The target was a lipocalin family protein from Bacteroidota, possibly a single domain of it: MKKIIFTVFSICILFSCSNDDESTTTEFDAKQYPQKWQLIEMTGSIANVPPTRGNDMEWQEYYILQSNKTFIKSREVNSEITEATGTYKFITLSDDTYIELLYPSNNILIGNCTAEHKELIRVNTNDKLTGTWAACDGPGLFYQRIE

The starting design was an 83-residue helical minibinder: EKKKEELLKILKELIKFVKKNGISADKLETLLILAESGGMSEEAFKKEIRKRFERVLRKLERGGNASISKKLKKLAKKFEKIA

Predicted structure:
Amino acid sequence: MKKIIFTVFSICILFSCSNDDESTTTEFDAKQYPQKWQLIEMTGSIANVPPTRGNDMEWQEYYILQSNKTFIKSREVNSEITEATGTYKFITLSDDTYIELLYPSNNILIGNCTAEHKELIRVNTNDKLTGTWAACDGPGLFYQRIE
Amino acid sequence: EKKKEELLKILKELIKFVKKNGISADKLETLLILAESGGMSEEAFKKEIRKRFERVLRKLERGGNASISKKLKKLAKKFEKIA
Repeated sequence: MKKIIFTVFSICILFSCSNDDESTTTEFDAKQYPQKWQLIEMTGSIANVPPTRGNDMEWQEYYILQSNKTFIKSREVNSEITEATGTYKFITLSDDTYIELLYPSNNILIGNCTAEHKELIRVNTNDKLTGTWAACDGPGLFYQRIE
Repeated sequence: EKKKEELLKILKELIKFVKKNGISADKLETLLILAESGGMSEEAFKKEIRKRFERVLRKLERGGNASISKKLKKLAKKFEKIA
């Protein structure tokens, strides 16, 4: 009788292996909107300086992509929030997907390698983005989809 | 127009060079994308290419790759003639 209980416990161990219910970060539908992309990591231009994450980053930032092809960019520095809006589109360049963000005018939030009022952001996976500002010694900016 | 094409060729040669020598091309390929997508002035593009030559050279010299560094210096001279 009690040996049968240990057999049931072994089944519970197998049931624990089916805890593959733990979702990966790929739950988001790439065609579902709105999409919120949170800045999660920054790297500097100075060699051997480790990345910063979370509250250690110089600022907090996110994009919201909306189904009507508009976006919101929000940045918080020392509890002060600055926001900008514009239009976006997905484009393919050299077999990689990018988000092209166009602002109506120049502003402090634009992180790019030119004086133009646009940004180019690489789509790494369904849930990861990388900014392109680091190509000209800007910060490395890495985003995670959170909505 | 013609000068931009030559600068793009030089950058592509640098990308090929760093890949052949086990150096990451990620930032160089991003620079190429930015230049081809428009909006980067020729002067800004030359500045960024020059910075990339200098950084690759420093990396090779730290690694003790004198003969490979010499090949890179030849490509950099070709760049400076165009720039």

The site combined strands and loops with a short helical stretch. The binder's second helix laid I33 against target L93 and Y98, L34 against C113, L120 and T132, and T30 against T132 and A135. From its third helix, K51, R52 and R55 formed salt bridges with target D137. All structures and binding outcomes described here were computed, not measured.

## Candidate 1: S37N and G39E

Binder S37, in the second helix, had no stable contact, and G39, in the following loop, only grazed target T114 and E116. The predicted effect of mutating both was positive, and this became the running best. N37 rested on L93 and hydrogen-bonded to S94, while E39 lay against L120 and formed a salt bridge with K118. These additions probably outweighed the repulsion from nearby target E100, though neither mutation was tested alone.

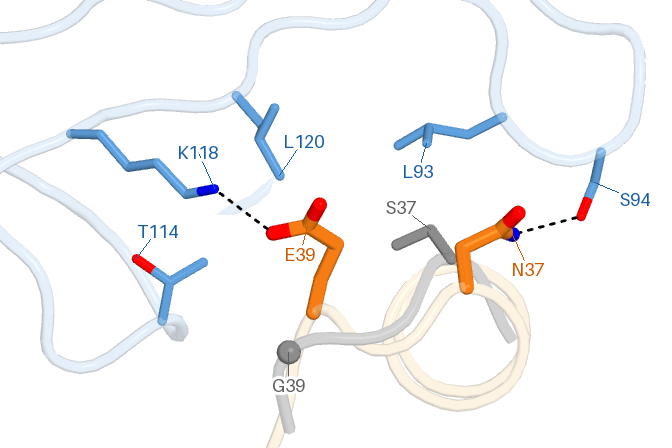
S37N and G39E near target L93, S94, K118 and L120, with the old binder overlaid on the new pose; old side chains are gray, new ones orange and target residues blue. Dashes in these pictures mark polar contacts in a single prediction; a bond that most other predictions lack is treated as absent in the text.

## Candidate 2: E39D and R55M

Binder E39 reached target K118 and L120, and R55 paired with D137. Together the mutations had a negative predicted effect. The shorter D39 kept its salt bridge but no longer reached L120, and M55 found no partner. Hydrogen bonds from binder N37 and R52 also disappeared, so the cost may have been spread across the interface.

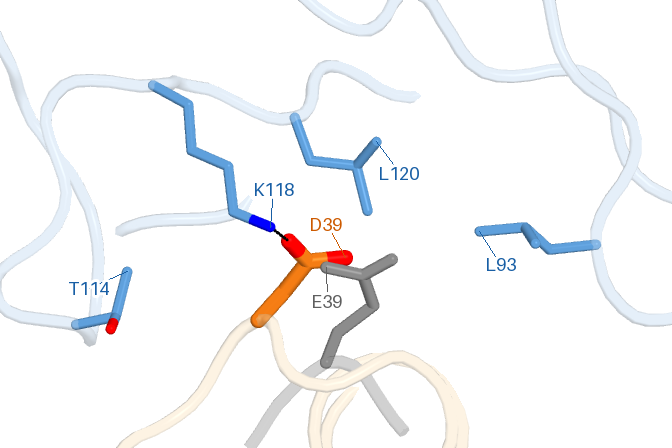
E39D beside target L93, T114, K118 and L120.

## Candidate 3: L31Y and I33L

In the binder's second helix, L31 just brushed target A135, while I33 sat against L93, S94 and Y98. The predicted effect was strongly negative. No reliable bound arrangement emerged, leaving no new contacts to interpret. Tyrosine's bulk or leucine's different branching could have upset the fit.

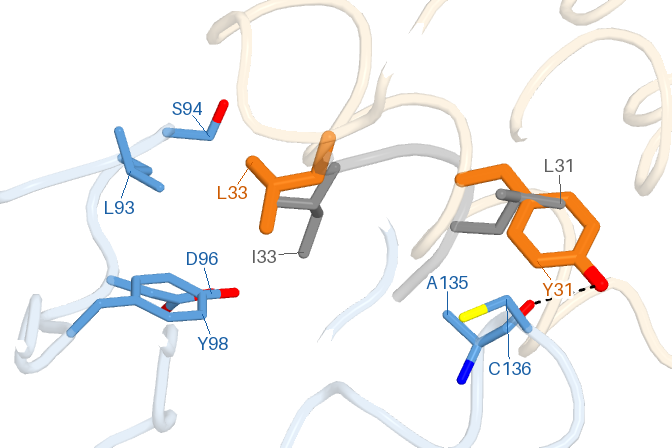
L31Y and I33L with target L93, S94, Y98 and A135.

## Candidate 4: K51L and R52Y

Both old residues formed salt bridges with target D137, and R52 also hydrogen-bonded to the backbone of A134 and A135. Replacing them proved negative in the prediction. Neither L51 nor Y52 held a lasting contact. An aspartate flanked by backbone carbonyls generally suits flexible, positively charged donors, and this pair of mutations removed just that chemistry.

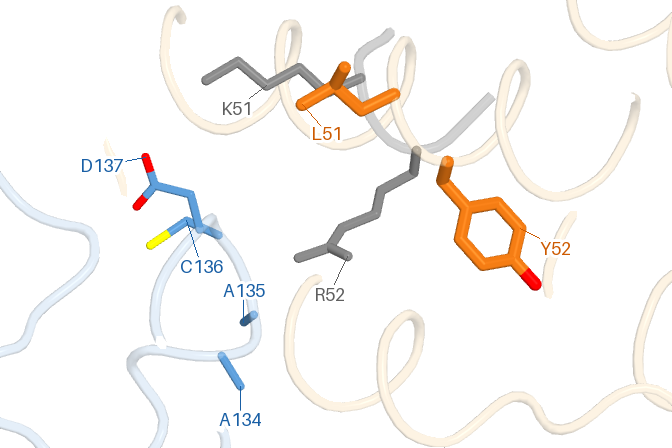
K51L and R52Y near target A134, A135, C136 and D137.

## Candidate 5: I33V

This mutation took a single carbon from the binder side chain lying on target L93, S94 and Y98. Its predicted effect was positive, making this the running best. V33 touched the same residues, so the contacts alone did not explain the gain. Perhaps valine let the helix settle more comfortably while keeping a nonpolar, beta-branched side chain there.

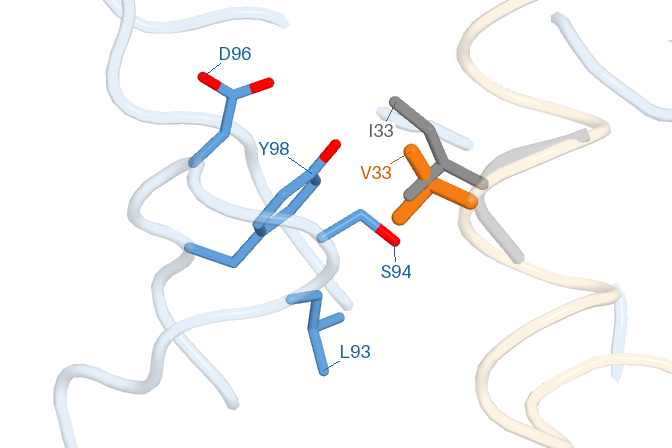
I33V against target L93, S94, D96 and Y98.

## Candidate 6: T30I and E48K

Binder T30 rested on target T132 and A135, while E48, in the third helix, lay against C136 and near the like charge of D137. The pair came out negative in the prediction. I30 kept the same partners, and K48 retained C136 while gaining a salt bridge to D137. Binder R52, however, lost its hydrogen bond to A134. That loss or the larger residue at 30 may have offset the better charge pairing.

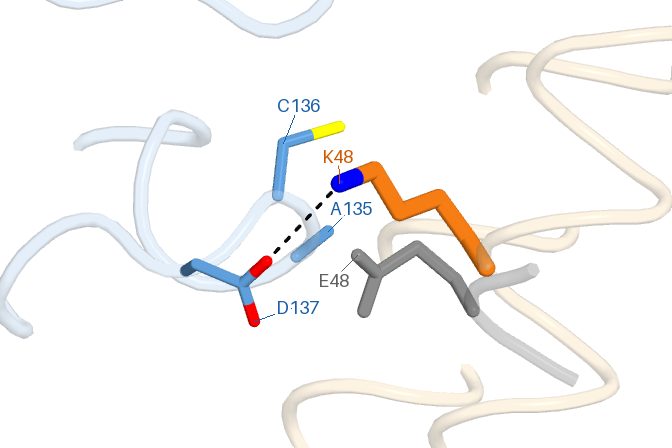
E48K next to target A135, C136 and D137.

## Candidate 7: L34Y

In the running best, binder L34 nestled against target C113 and T132. Tyrosine here had a large negative predicted effect. Y34 added contacts with T114 and L120 and a hydrogen bond to T132, but binder N37 lost its bond to S94, E39 left L120, and R52 let go of A134. The ring probably needed more room than the site offered and displaced its neighbours.

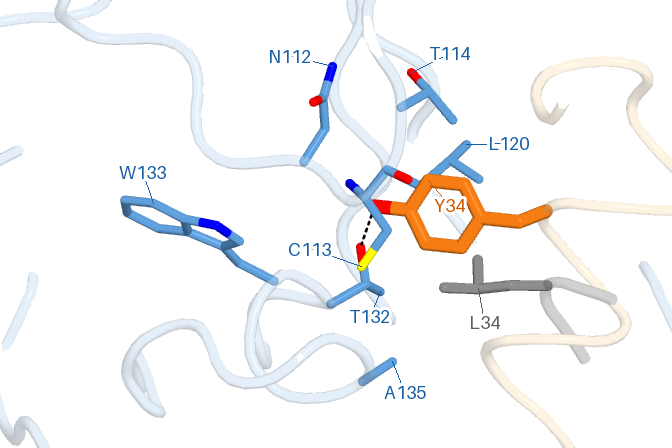
L34Y among target C113, T114, L120 and T132.

## Candidate 8: L34T and K51Y

These mutations replaced the leucine on target C113 and T132 and a lysine paired with D137. The predicted effect was again strongly negative, and the binder could not be placed with confidence. Giving up nonpolar surface and a salt bridge at once was a plausible cause, though their shares were unknown.

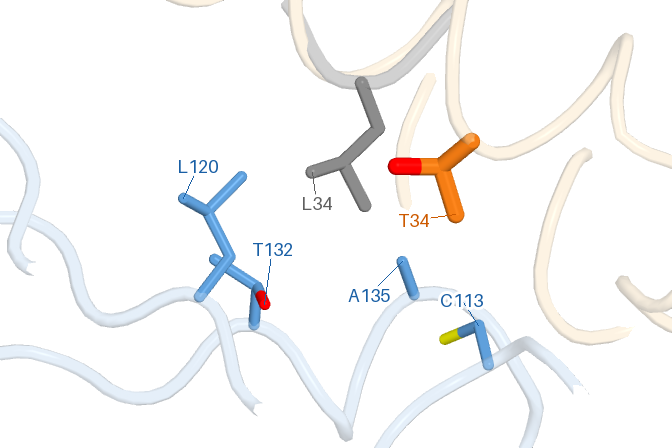
L34T with target C113, L120, T132 and A135.

## Candidate 9: K59M

Binder K59, farther along the third helix, had no consistent contact with the target. The predicted effect was essentially neutral, and the running best stayed in place. M59 made no contact either, as expected for a position outside the interface.

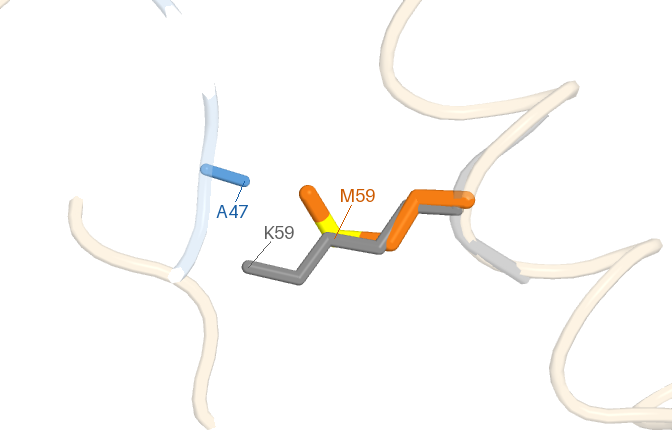
K59M and target A47, with the old binder overlaid on the new pose.

## Candidate 10: V33L, N37R and M40Y

Binder V33 touched target L93, S94 and Y98, N37 engaged L93 and S94, and the loop residue M40 now leaned on C113. Changing all three was heavily negative in the prediction, which gave no trustworthy pose. Every replacement was larger, so crowding was a reasonable guess. Leucine at 33 had also appeared in candidate 3, but never alone.

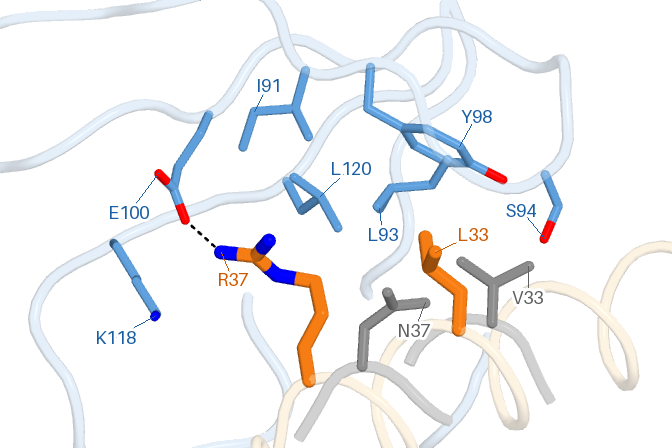
V33L and N37R near target L93, S94, Y98 and K118.

## Candidate 11: M40S and R52M

Binder M40 lay on target C113, and R52 at this stage donated a hydrogen bond to the A134 backbone. A large negative effect was predicted. S40 only skimmed C113 and T114, and M52, with no side-chain donor, lost hold of the target. Weakening two separate parts of the interface probably accounted for the drop.

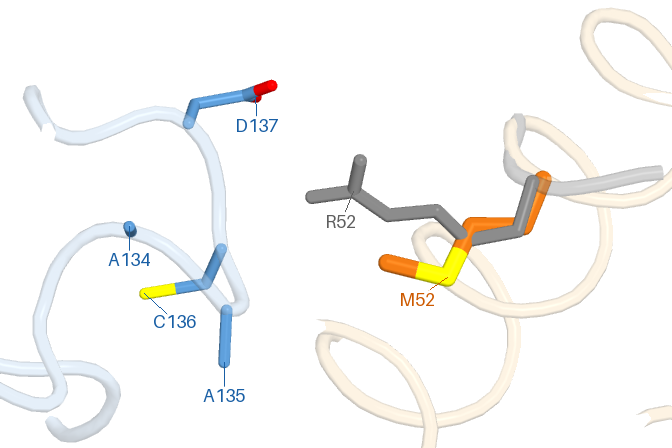
R52M beside target A134, A135, C136 and D137.

## Candidate 12: K27R, R52K and K59M

Binder K27, early in the second helix, lightly touched target G44, S45, A134 and A135. R52 bonded to the A134 backbone, and K59 made no contact. The combined predicted effect was positive, and all three mutations entered the running best.

R27 hydrogen-bonded to the backbones of G44 and A134 and rested against S45 and A134. K52 bonded to the A135 backbone, while M59 stayed clear. Arginine's broad guanidinium group can span neighbouring carbonyls, which may have helped. Since K59M alone had been neutral, the gain likely came from 27, 52 or both.

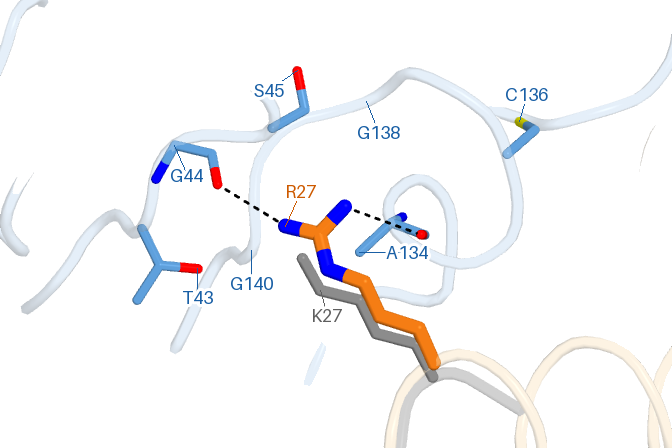
K27R among target T43, G44, S45 and A134.

## Candidate 13: R27Q, L31E and V33W

Binder R27 linked target G44 and A134, L31 was in glancing contact with A135, and V33 sat on L93, S94 and Y98. The predicted effect was sharply negative, with no dependable pose. Losing the guanidinium, adding an acid and putting a large indole in valine's place were all possible causes.

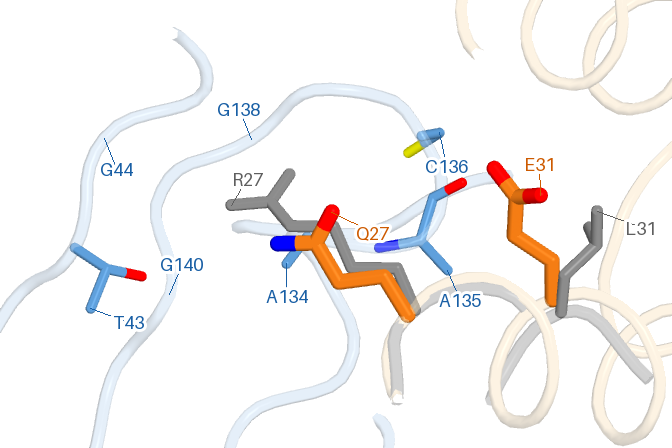
R27Q and L31E near target T43, G44, A134 and A135.

## Candidate 14: K9P, K16S and M40I

K9 and K16, in the binder's first helix, did not engage the target, whereas M40 touched C113. The predicted effect was negligible, so none was carried forward. P9 and S16 stayed off the target, I40 kept C113, and binder R55 picked up a contact with S45. Isoleucine seemed an adequate nonpolar substitute, although proline within a helix would remain a folding risk.

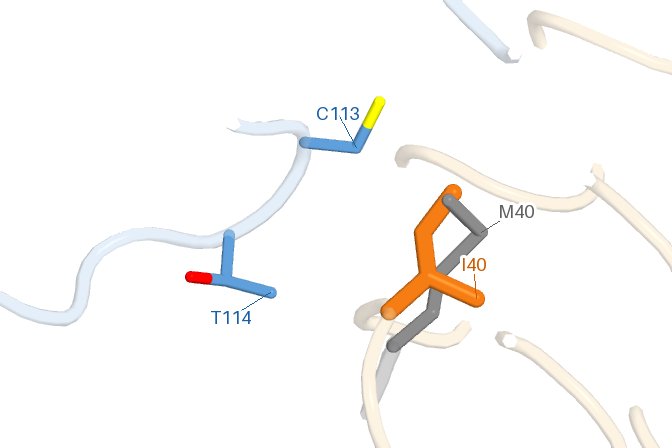
M40I against target C113 and T114.

## Candidate 15: A44Y and K51R

In the binder's third helix, A44 had no regular partner and K51 formed a salt bridge with target D137. For this pair the predicted effect was negative. Y44 reached C113 and binder K52 gained a bond to the C136 backbone, but R51 touched D137 without forming the salt bridge. Keeping the charge may not have preserved the geometry, or the added tyrosine may have been the burden.

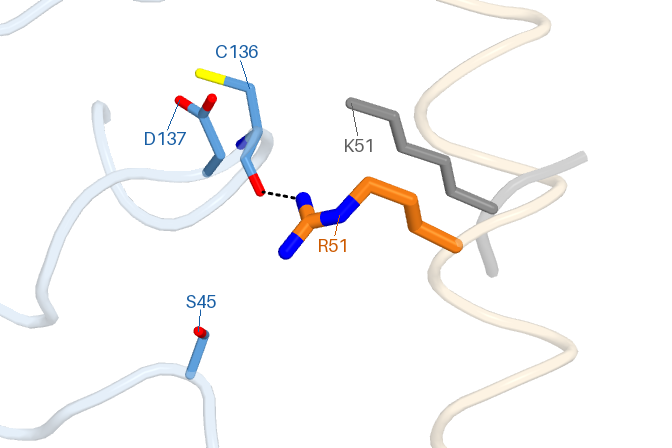
K51R near target S45, C136 and D137.

## Candidate 16: V33N

Asparagine replaced the binder valine seated on target L93, S94 and Y98. This single mutation had a strongly negative predicted effect. N33 hydrogen-bonded to D96 and Y98 but gave up valine's packing, while binder R27 left S45 and bonded to T43. The new polar bonds apparently could not repay the cost of desolvating an amide and losing the nonpolar fit.

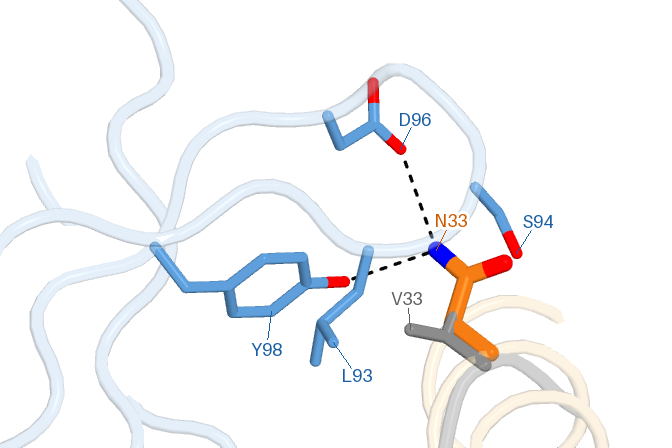
V33N with target L93, S94, D96 and Y98.

## The final design

Candidate 12 was the best overall: EKKKEELLKILKELIKFVKKNGISADRLETLLVLAENGEMSEEAFKKEIRKKFERVLRMLERGGNASISKKLKKLAKKFEKIA

It carried K27R, I33V, S37N, G39E, R52K and K59M. It was predicted to be far better than the starting design, with a confidently modelled interface.

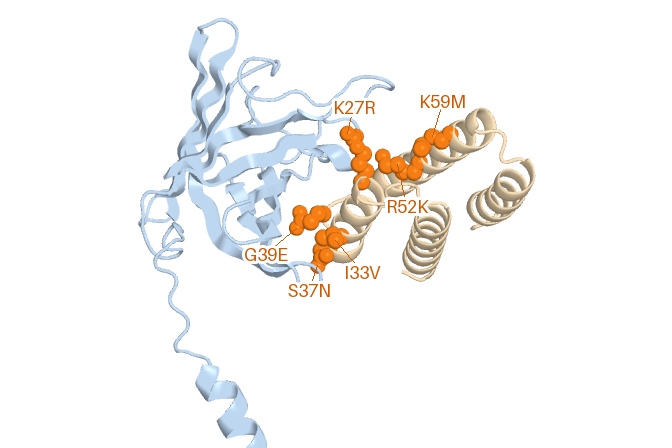
The final complex, with the target pale blue, the binder pale orange and the side chains that differ from the start as orange spheres.

## What this target wants from a binder

The predictions favored a closely fitting second helix with modest nonpolar side chains at its centre. The clearest evidence came from single mutations: valine at binder position 33, against target L93, S94 and Y98, beat both isoleucine and asparagine, and leucine at 34, against C113, far outdid tyrosine. T30 covered target T132 and A135, and either methionine or isoleucine at 40 appeared to suit C113.

Around that centre they favored polar residues, though this evidence came from combined mutations. Binder R27 reached the backbones of target G44 and A134, N37 and E36 bonded to S94, and E39 spanned K118 and L120. In the third helix, the preferred arrangement had K51 paired with target D137 and a positively charged donor at 52 facing the A134–A135 backbone.

The predictions argued against a polar residue at 33, an aromatic ring at 34 and, less certainly, larger residues at 33 or uncharged replacements at 51 and 52. An extra hydrogen bond or salt bridge was no guarantee of better predicted binding when existing contacts were lost along the way.